Shaping a minibinder against a DUF6455 protein

The starting design is a helical minibinder of 85 residues that lays its third and fourth helices against a DUF6455 domain-containing protein from Rhodobacterales. All structures and binding outcomes here are computed predictions, with no experimental measurements behind them.

Target sequence: MKDMAAEAEGLGNIFRHLWLLRAVSEAAGVDLDAAVKAGRLSGLDYARMVTSCRSAGCSKSCALWLSARRDDAPAVPEFCPSAGVFKRLMPGP

Starting binder sequence: SPELERLIRRTVRRKGLDELMSPENAIAFAVFESLMGLAAEELRRKMGAAGSSEEEFQRALRGIVEQAVVGFAEFVRAEARRRAR

Computed backbone of the complex, before any changes:
Amino acid sequence: MKDMAAEAEGLGNIFRHLWLLRAVSEAAGVDLDAAVKAGRLSGLDYARMVTSCRSAGCSKSCALWLSARRDDAPAVPEFCPSAGVFKRLMPGP
Amino acid sequence: SPELERLIRRTVRRKGLDELMSPENAIAFAVFESLMGLAAEELRRKMGAAGSSEEEFQRALRGIVEQAVVGFAEFVRAEARRRAR
């Protein structure tokens, strides 16, 4: 019997990466839900951001970045696999 | 896939979690369905490589959807609480 616990754990981690992604979006000044509603981001693209966050293995670095950051200006972590998406969605330079 | 979307929605209704499909949660629910689609594709590849039957895959997928719907409900509730920050 295959280890179904490992498969279920992988799905559970998806929600943790949703949380991280939302925290990064707040740091960037981007409302991802609003972007989807406005047609600037598809639901599938959003889902891909979450899975990319999970597969990149950067959750610890991301959490440290979020905890250490000063939040005076919008910013995106350079290591984030979705940095390009956030930069596209951010209010202009 | 339409089959997966139907399974998810049926599971939501069976668990009495219909508010997850309300207009208020429509964006989050659509993202959740997309996430489950990507997860199902990965599961099918892994189980296929292991020689699992279609019936075994469907059983595993149903179990994962059951757990994921509960997790999604918890995420939605927690998200609502954290919006107060």
């Amino acid at each position: 019997m295959k280890d179904m616990a490992a498969e279920a754990e992988g799905l559970g981690n998806i929600f943790r990466h949703l949380w991280l992604l939302r925290a990064v979006s707040e740091a960037a000044g981007v409302d991802l839900d609003a972007a989807v509603k406005a047609g600037r981001l598809s639901g599938l693209d959003y889902a891909r951001m979450v899975t990319s966050c999970r597969s990149a293995g950067c959750s610890k670095s991301c959490a440290l970045w979020l905890s250490a950051r000063r939040d005076d200006a919008p910013a995106v972590p350079e290591f984030c696999p979705s940095a390009g998406v956030f930069k596209r969605l951010m209010p202009g330079p | 896939s339409p089959e997966l979307e139907r399974l998810i929605r049926r599971t939501v209704r069976r668990k009495g979690l219909d508010e997850l499909m309300s207009p208020e949660n429509a964006i989050a629910f659509a993202v959740f369905e997309s996430l489950m689609g990507l997860a199902a594709e990965e599961l099918r590849r892994k189980m296929g490589a292991a020689g699992s039957s279609e019936e075994e895959f469907q059983r595993a997928l149903r179990g994962i959807v059951e757990q994921a719907v509960v997790g999604f409900a918890e995420f939605v509730r927690a998200e609502a609480r954290r919006r107060a920050r």

Along the binder's third helix, Ile27, Val31, Leu35 and Leu38 cover a largely nonpolar stretch that includes target Val36, Tyr46, Ala47 and Val50. The fourth helix brings Ile64, Phe72 and Phe75 against target Leu11, Phe15, Leu18 and Trp19, while its Glu79 forms a salt bridge with target Arg22. Each step replaces binder residues in the best design so far.

Binder Ser34 rests against target Leu44. Does changing serine 34 to asparagine leave less predicted affinity? No, the variant holds more, and Asn34 is carried forward. Asparagine keeps the Leu44 contact and adds target Gly43, so its extra length probably covers this spot more fully.

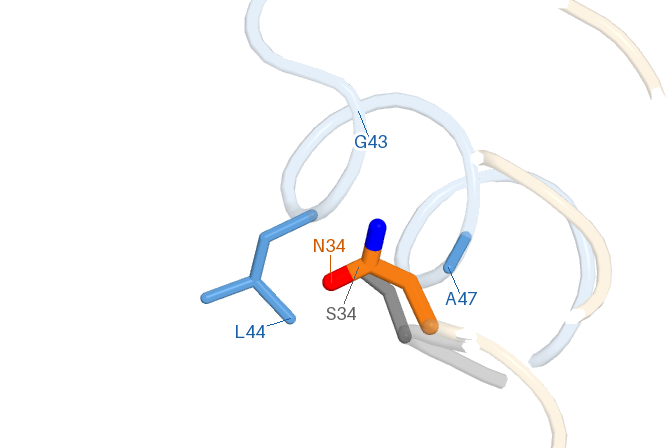
Serine 34 to asparagine, with the old side chain gray, the new one orange, and target Gly43, Leu44 and Ala47 blue. These views use one predicted model apiece and draw its polar contacts as dashes; the text follows the consensus of the predictions, so the two can differ.

In the fourth helix, Ile64 meets target Glu7 and Leu11. Does isoleucine 64 to methionine hurt predicted binding? No, it is essentially unchanged, and Ile64 stays. Methionine contacts only Leu11, which suggests that nonpolar contact with this leucine is the position's main job.

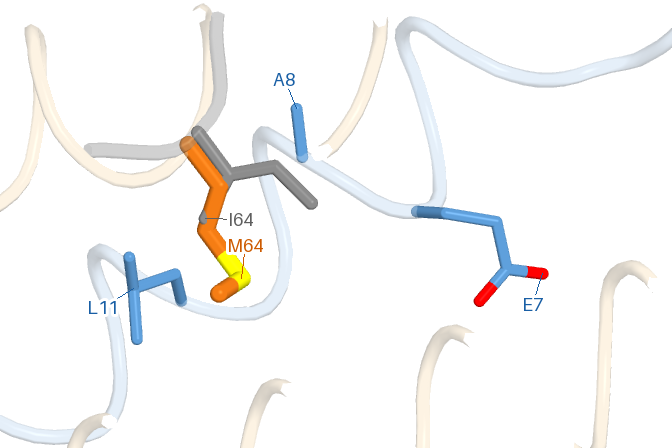
Isoleucine 64 to methionine, beside target Glu7, Ala8 and Leu11.

Lys46, on the third helix, only grazes target Glu7. Does lysine 46 to arginine improve modelled binding? No, it is roughly neutral, so Lys46 remains. Arginine forms a salt bridge with Glu7, but the cost of drawing both charges away from water may cancel the gain.

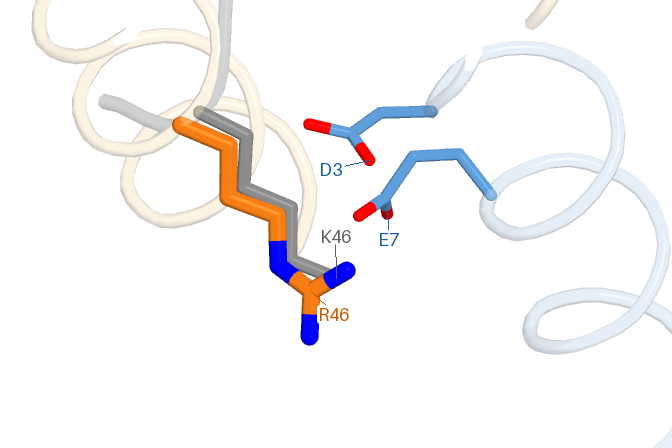
Lysine 46 to arginine, near target Asp3 and Glu7.

Binder Phe72 lies against target Phe15. Which way does phenylalanine 72 to leucine shift predicted affinity? Neither way, and Phe72 is retained. Leucine still reaches Phe15, and binder Arg83 gains a salt bridge with target Asp33. An aromatic ring seems optional at this position.

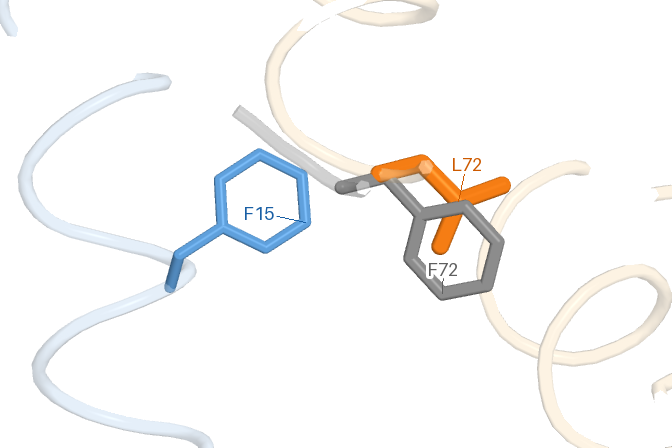
Phenylalanine 72 to leucine, with target Phe15.

Binder Asn34 sits on target Gly43 and Leu44, while Gly71 in the fourth helix brushes target Phe15. Does a variant with asparagine 34 to arginine and glycine 71 to glutamate retain less predicted affinity? Yes, and both replacements are dropped. The variant cannot be placed reliably on the target, so contacts offer no explanation, and neither replacement can be blamed alone.

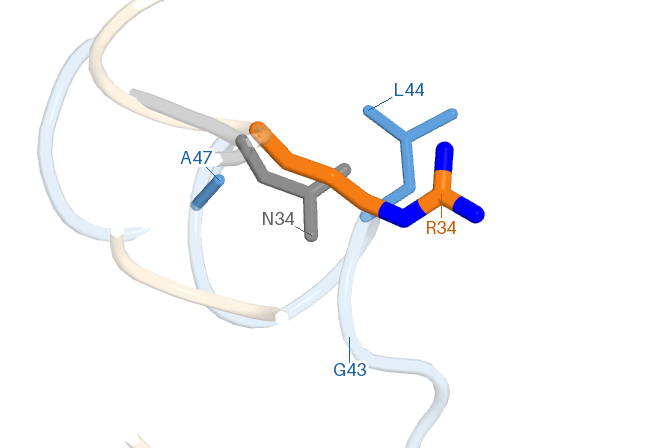
Asparagine 34 to arginine, with target Gly43, Leu44 and Ala47.

Ala39, on the third helix, sets its methyl group against target Leu11. Does alanine 39 to glycine hurt computed binding? Yes, severely, and Ala39 stays. The variant's bound position is uncertain. Glycine removes a nonpolar group and tends to loosen helices, and either effect could account for the loss.

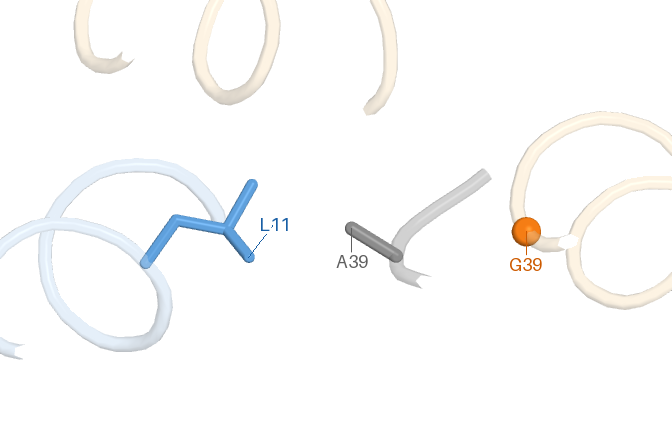
Alanine 39 to glycine, overlaid on the earlier design's pose beside target Leu11.

Binder Gly71 has no side chain and hardly reaches target Phe15. Does glycine 71 to isoleucine improve predicted binding? No, it makes it worse, so glycine remains. Isoleucine does settle against Phe15, but binder Phe75 loses its own contact with that ring. The added bulk appears to displace a more useful neighbour.

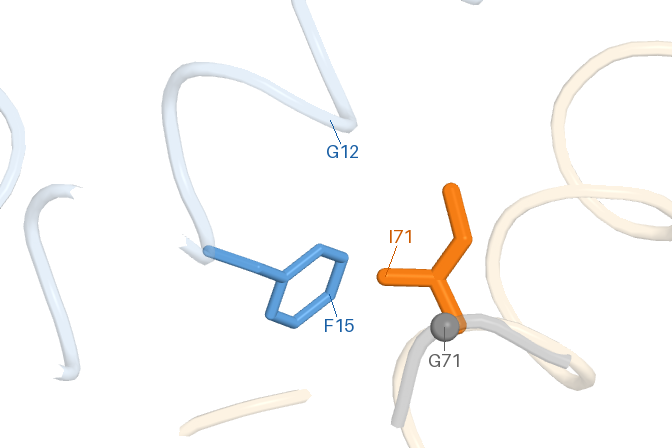
Glycine 71 to isoleucine, near target Gly12 and Phe15.

Early in the third helix, Ile27 nestles among target Asp33, Val36 and Lys37. In which direction does isoleucine 27 to glutamine move expected affinity? Downward, and Ile27 is kept. No dependable bound structure emerges. Although two of these target residues are charged, their carbon portions and Val36 may form a patch that prefers a nonpolar partner.

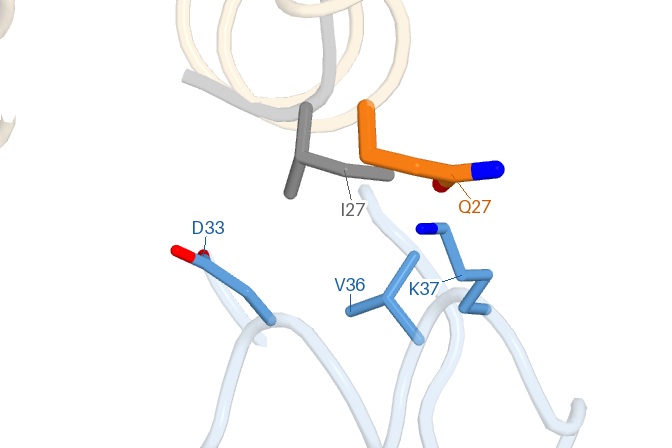
Isoleucine 27 to glutamine, with target Asp33, Val36 and Lys37.

At that same patch, does isoleucine 27 to asparagine leave less predicted affinity than the best design so far? Yes, and isoleucine again stays. This variant also has no trustworthy placement. With amides of two lengths both losing ground, the likelier cause is lost nonpolar contact rather than reach.

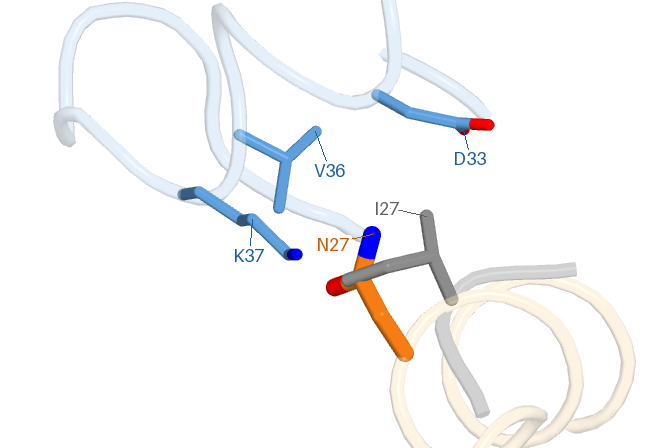
Isoleucine 27 to asparagine, with target Asp33, Val36 and Lys37.

One helical turn along, binder Ala30 makes no consistent contact with the target. Does alanine 30 to histidine hurt modelled binding? No, it helps, and His30 joins Asn34 in the best design so far. The histidine just skims target Gly43. It may extend the edge of the interface, though so faint a contact does not fully explain the gain.

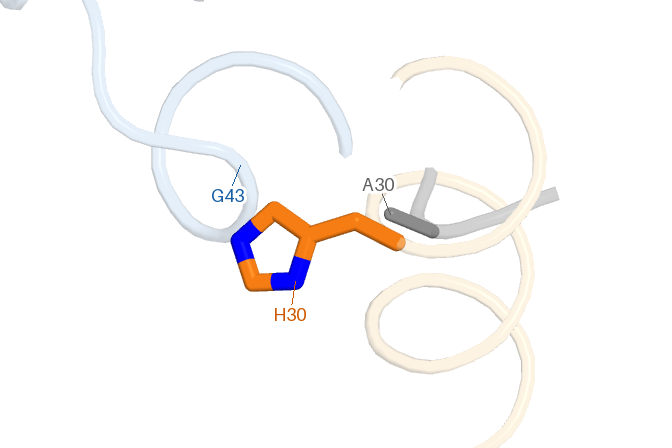
Alanine 30 to histidine, near target Gly43.

On the third helix, Glu33 has no lasting target contact, and Leu43 leans on target Glu7. Do glutamate 33 to leucine and leucine 43 to lysine together improve predicted binding? No, the pair is roughly neutral and is not adopted. Neither new residue engages the target steadily, even though lysine is opposite in charge to Glu7. The old Leu43 contact probably contributes little.

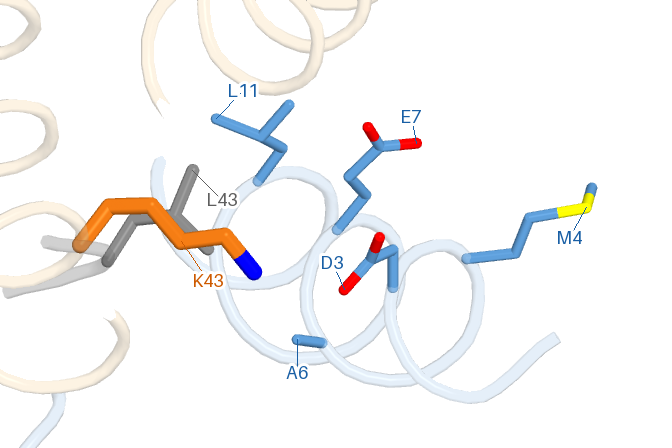
Leucine 43 to lysine, with target Asp3, Met4, Ala6, Glu7 and Leu11.

Binder Asn34 still spans target Gly43 and Leu44. Which way does asparagine 34 to valine shift computed affinity? Sharply downward, so Asn34 stays. Valine touches target Leu44 and Ala47 but gives up Gly43, and binder Leu38 loses its hold on Leu44. A side chain that branches so near the backbone may fit poorly here and disturb the next turn of the helix.

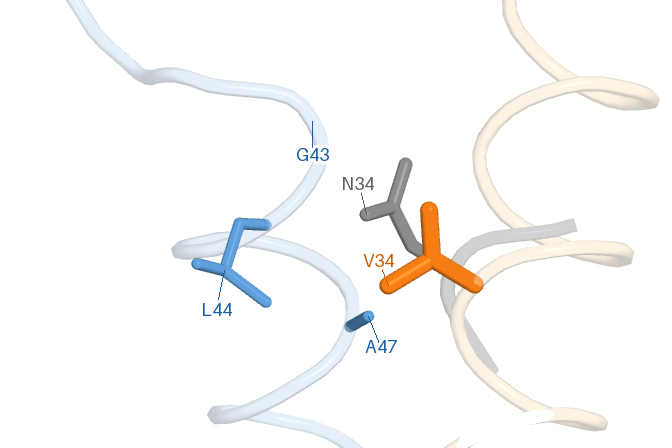
Asparagine 34 to valine, beside target Gly43, Leu44 and Ala47.

In the best design so far, binder Phe75 lies among target Phe15, Leu18, Trp19 and Arg22. Does the variant with phenylalanine 75 to leucine retain less predicted affinity? Yes, far less, and Phe75 remains. Leucine keeps only the Phe15 contact, binder Ala78 parts from target Trp19, and binder Glu79 comes near the similarly negative target Glu26. The broad ring apparently fills this site and keeps the fourth helix seated.

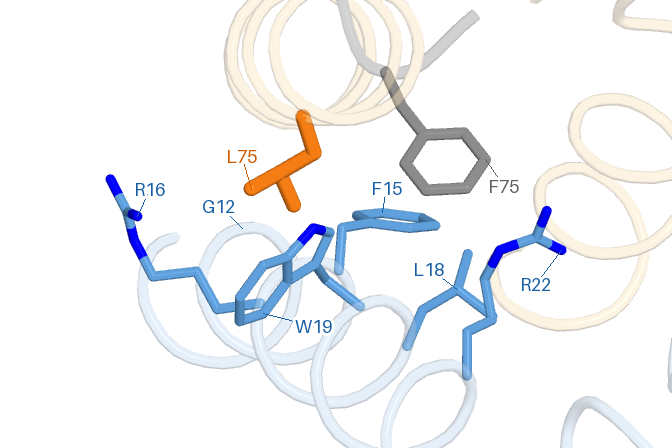
Phenylalanine 75 to leucine, with target Phe15, Leu18, Trp19 and Arg22.

On the third helix, Ala28 has no regular target partner, and Ala39 now makes only glancing contact with target Leu11. Do alanine 28 to leucine and alanine 39 to leucine hurt predicted binding? No, they help greatly, and both are carried forward. Leu39 rests on target Ile14, while Leu28 lightly touches target Arg22, Asp33 and Tyr46. Binder Leu38 gains contact with target Thr51, and binder Ala68 with target Leu11. Fuller nonpolar packing seems to outweigh two drawbacks: binder Glu79 leaves target Trp19, and binder Arg82 approaches the positive target Arg22. How the credit divides between the leucines is unknown.

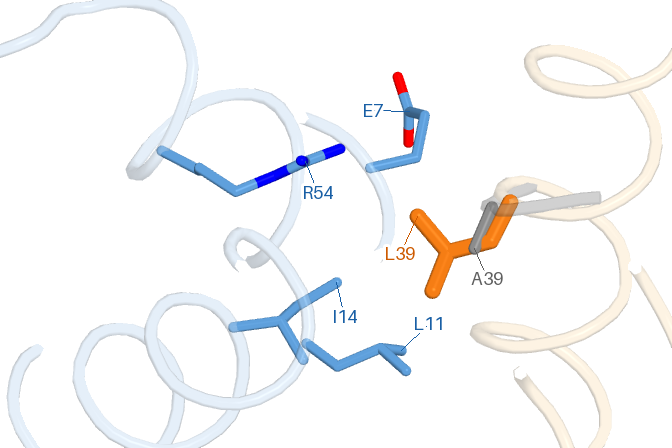
Alanine 39 to leucine, with target Glu7, Leu11, Ile14 and Arg54.

Binder Asn34 contacts target Gly43 and Leu44, and Gln67 on the fourth helix grazes target Ala8 and Leu11. Do asparagine 34 to glutamate and glutamine 67 to phenylalanine improve modelled binding? No, they are about neutral, and neither is kept. Glutamate preserves the Gly43 and Leu44 contacts, and phenylalanine sits more fully on Ala8 and Leu11. Both may be tolerated, or their effects may cancel.

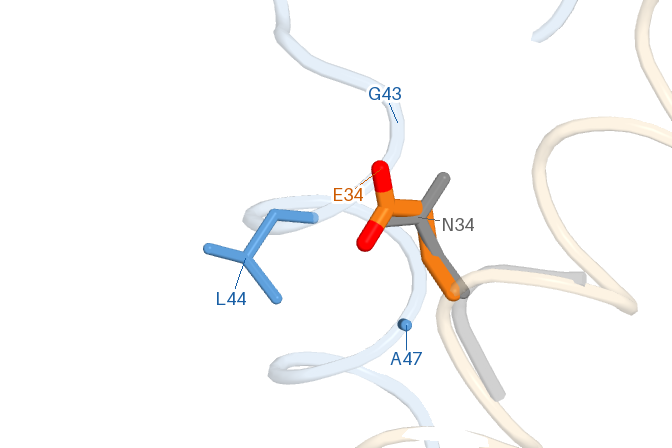
Asparagine 34 to glutamate, beside target Gly43, Leu44 and Ala47.

Binder Ile27 occupies its patch on target Asp33, Val36 and Lys37, and binder Ala78 touches target Trp19. In which direction do isoleucine 27 to valine and alanine 78 to arginine move predicted affinity? In neither, so the best design so far stands. Both new residues keep their predecessors' contacts, consistent with position 27 preferring a nonpolar side chain without strictly needing isoleucine.

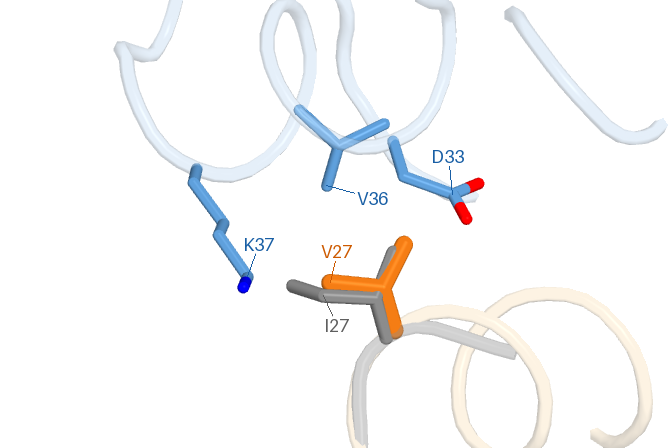
Isoleucine 27 to valine, with target Asp33, Val36 and Lys37.

The best design overall differs from the start by Leu28, His30, Asn34 and Leu39. It is predicted to bind far better than the start, and its interface is modelled with confidence.

Final binder sequence: SPELERLIRRTVRRKGLDELMSPENAILFHVFENLMGLLAEELRRKMGAAGSSEEEFQRALRGIVEQAVVGFAEFVRAEARRRAR

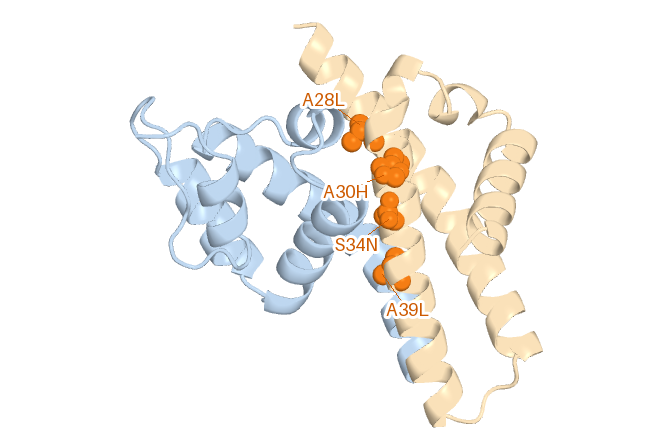
The whole final complex, with the target pale blue, the binder pale orange, and side chains that differ from the start as orange spheres.

For this target, the predictions favor a broad nonpolar face across two binder helices. On the fourth, they favor an aromatic ring at 75 against target Leu18, Trp19 and Arg22, with more freedom among nonpolar residues at 64 and 72. On the third, they favor a branched nonpolar residue at 27 and the leucine pair at 28 and 39, alongside Val31, Phe32, Leu35 and Leu38, which contact the target but are never varied. Near target Gly43, they prefer histidine at 30 and asparagine at 34.

Salt bridges from binder Lys46, Glu79, Arg82 and Arg83 border this face, though the steps that add such a bridge bring no clear predicted gain. The predictions argue against polar amides at binder position 27, valine at 34, glycine at 39, a bulky residue such as isoleucine at 71, and trading the ring at 75 for leucine.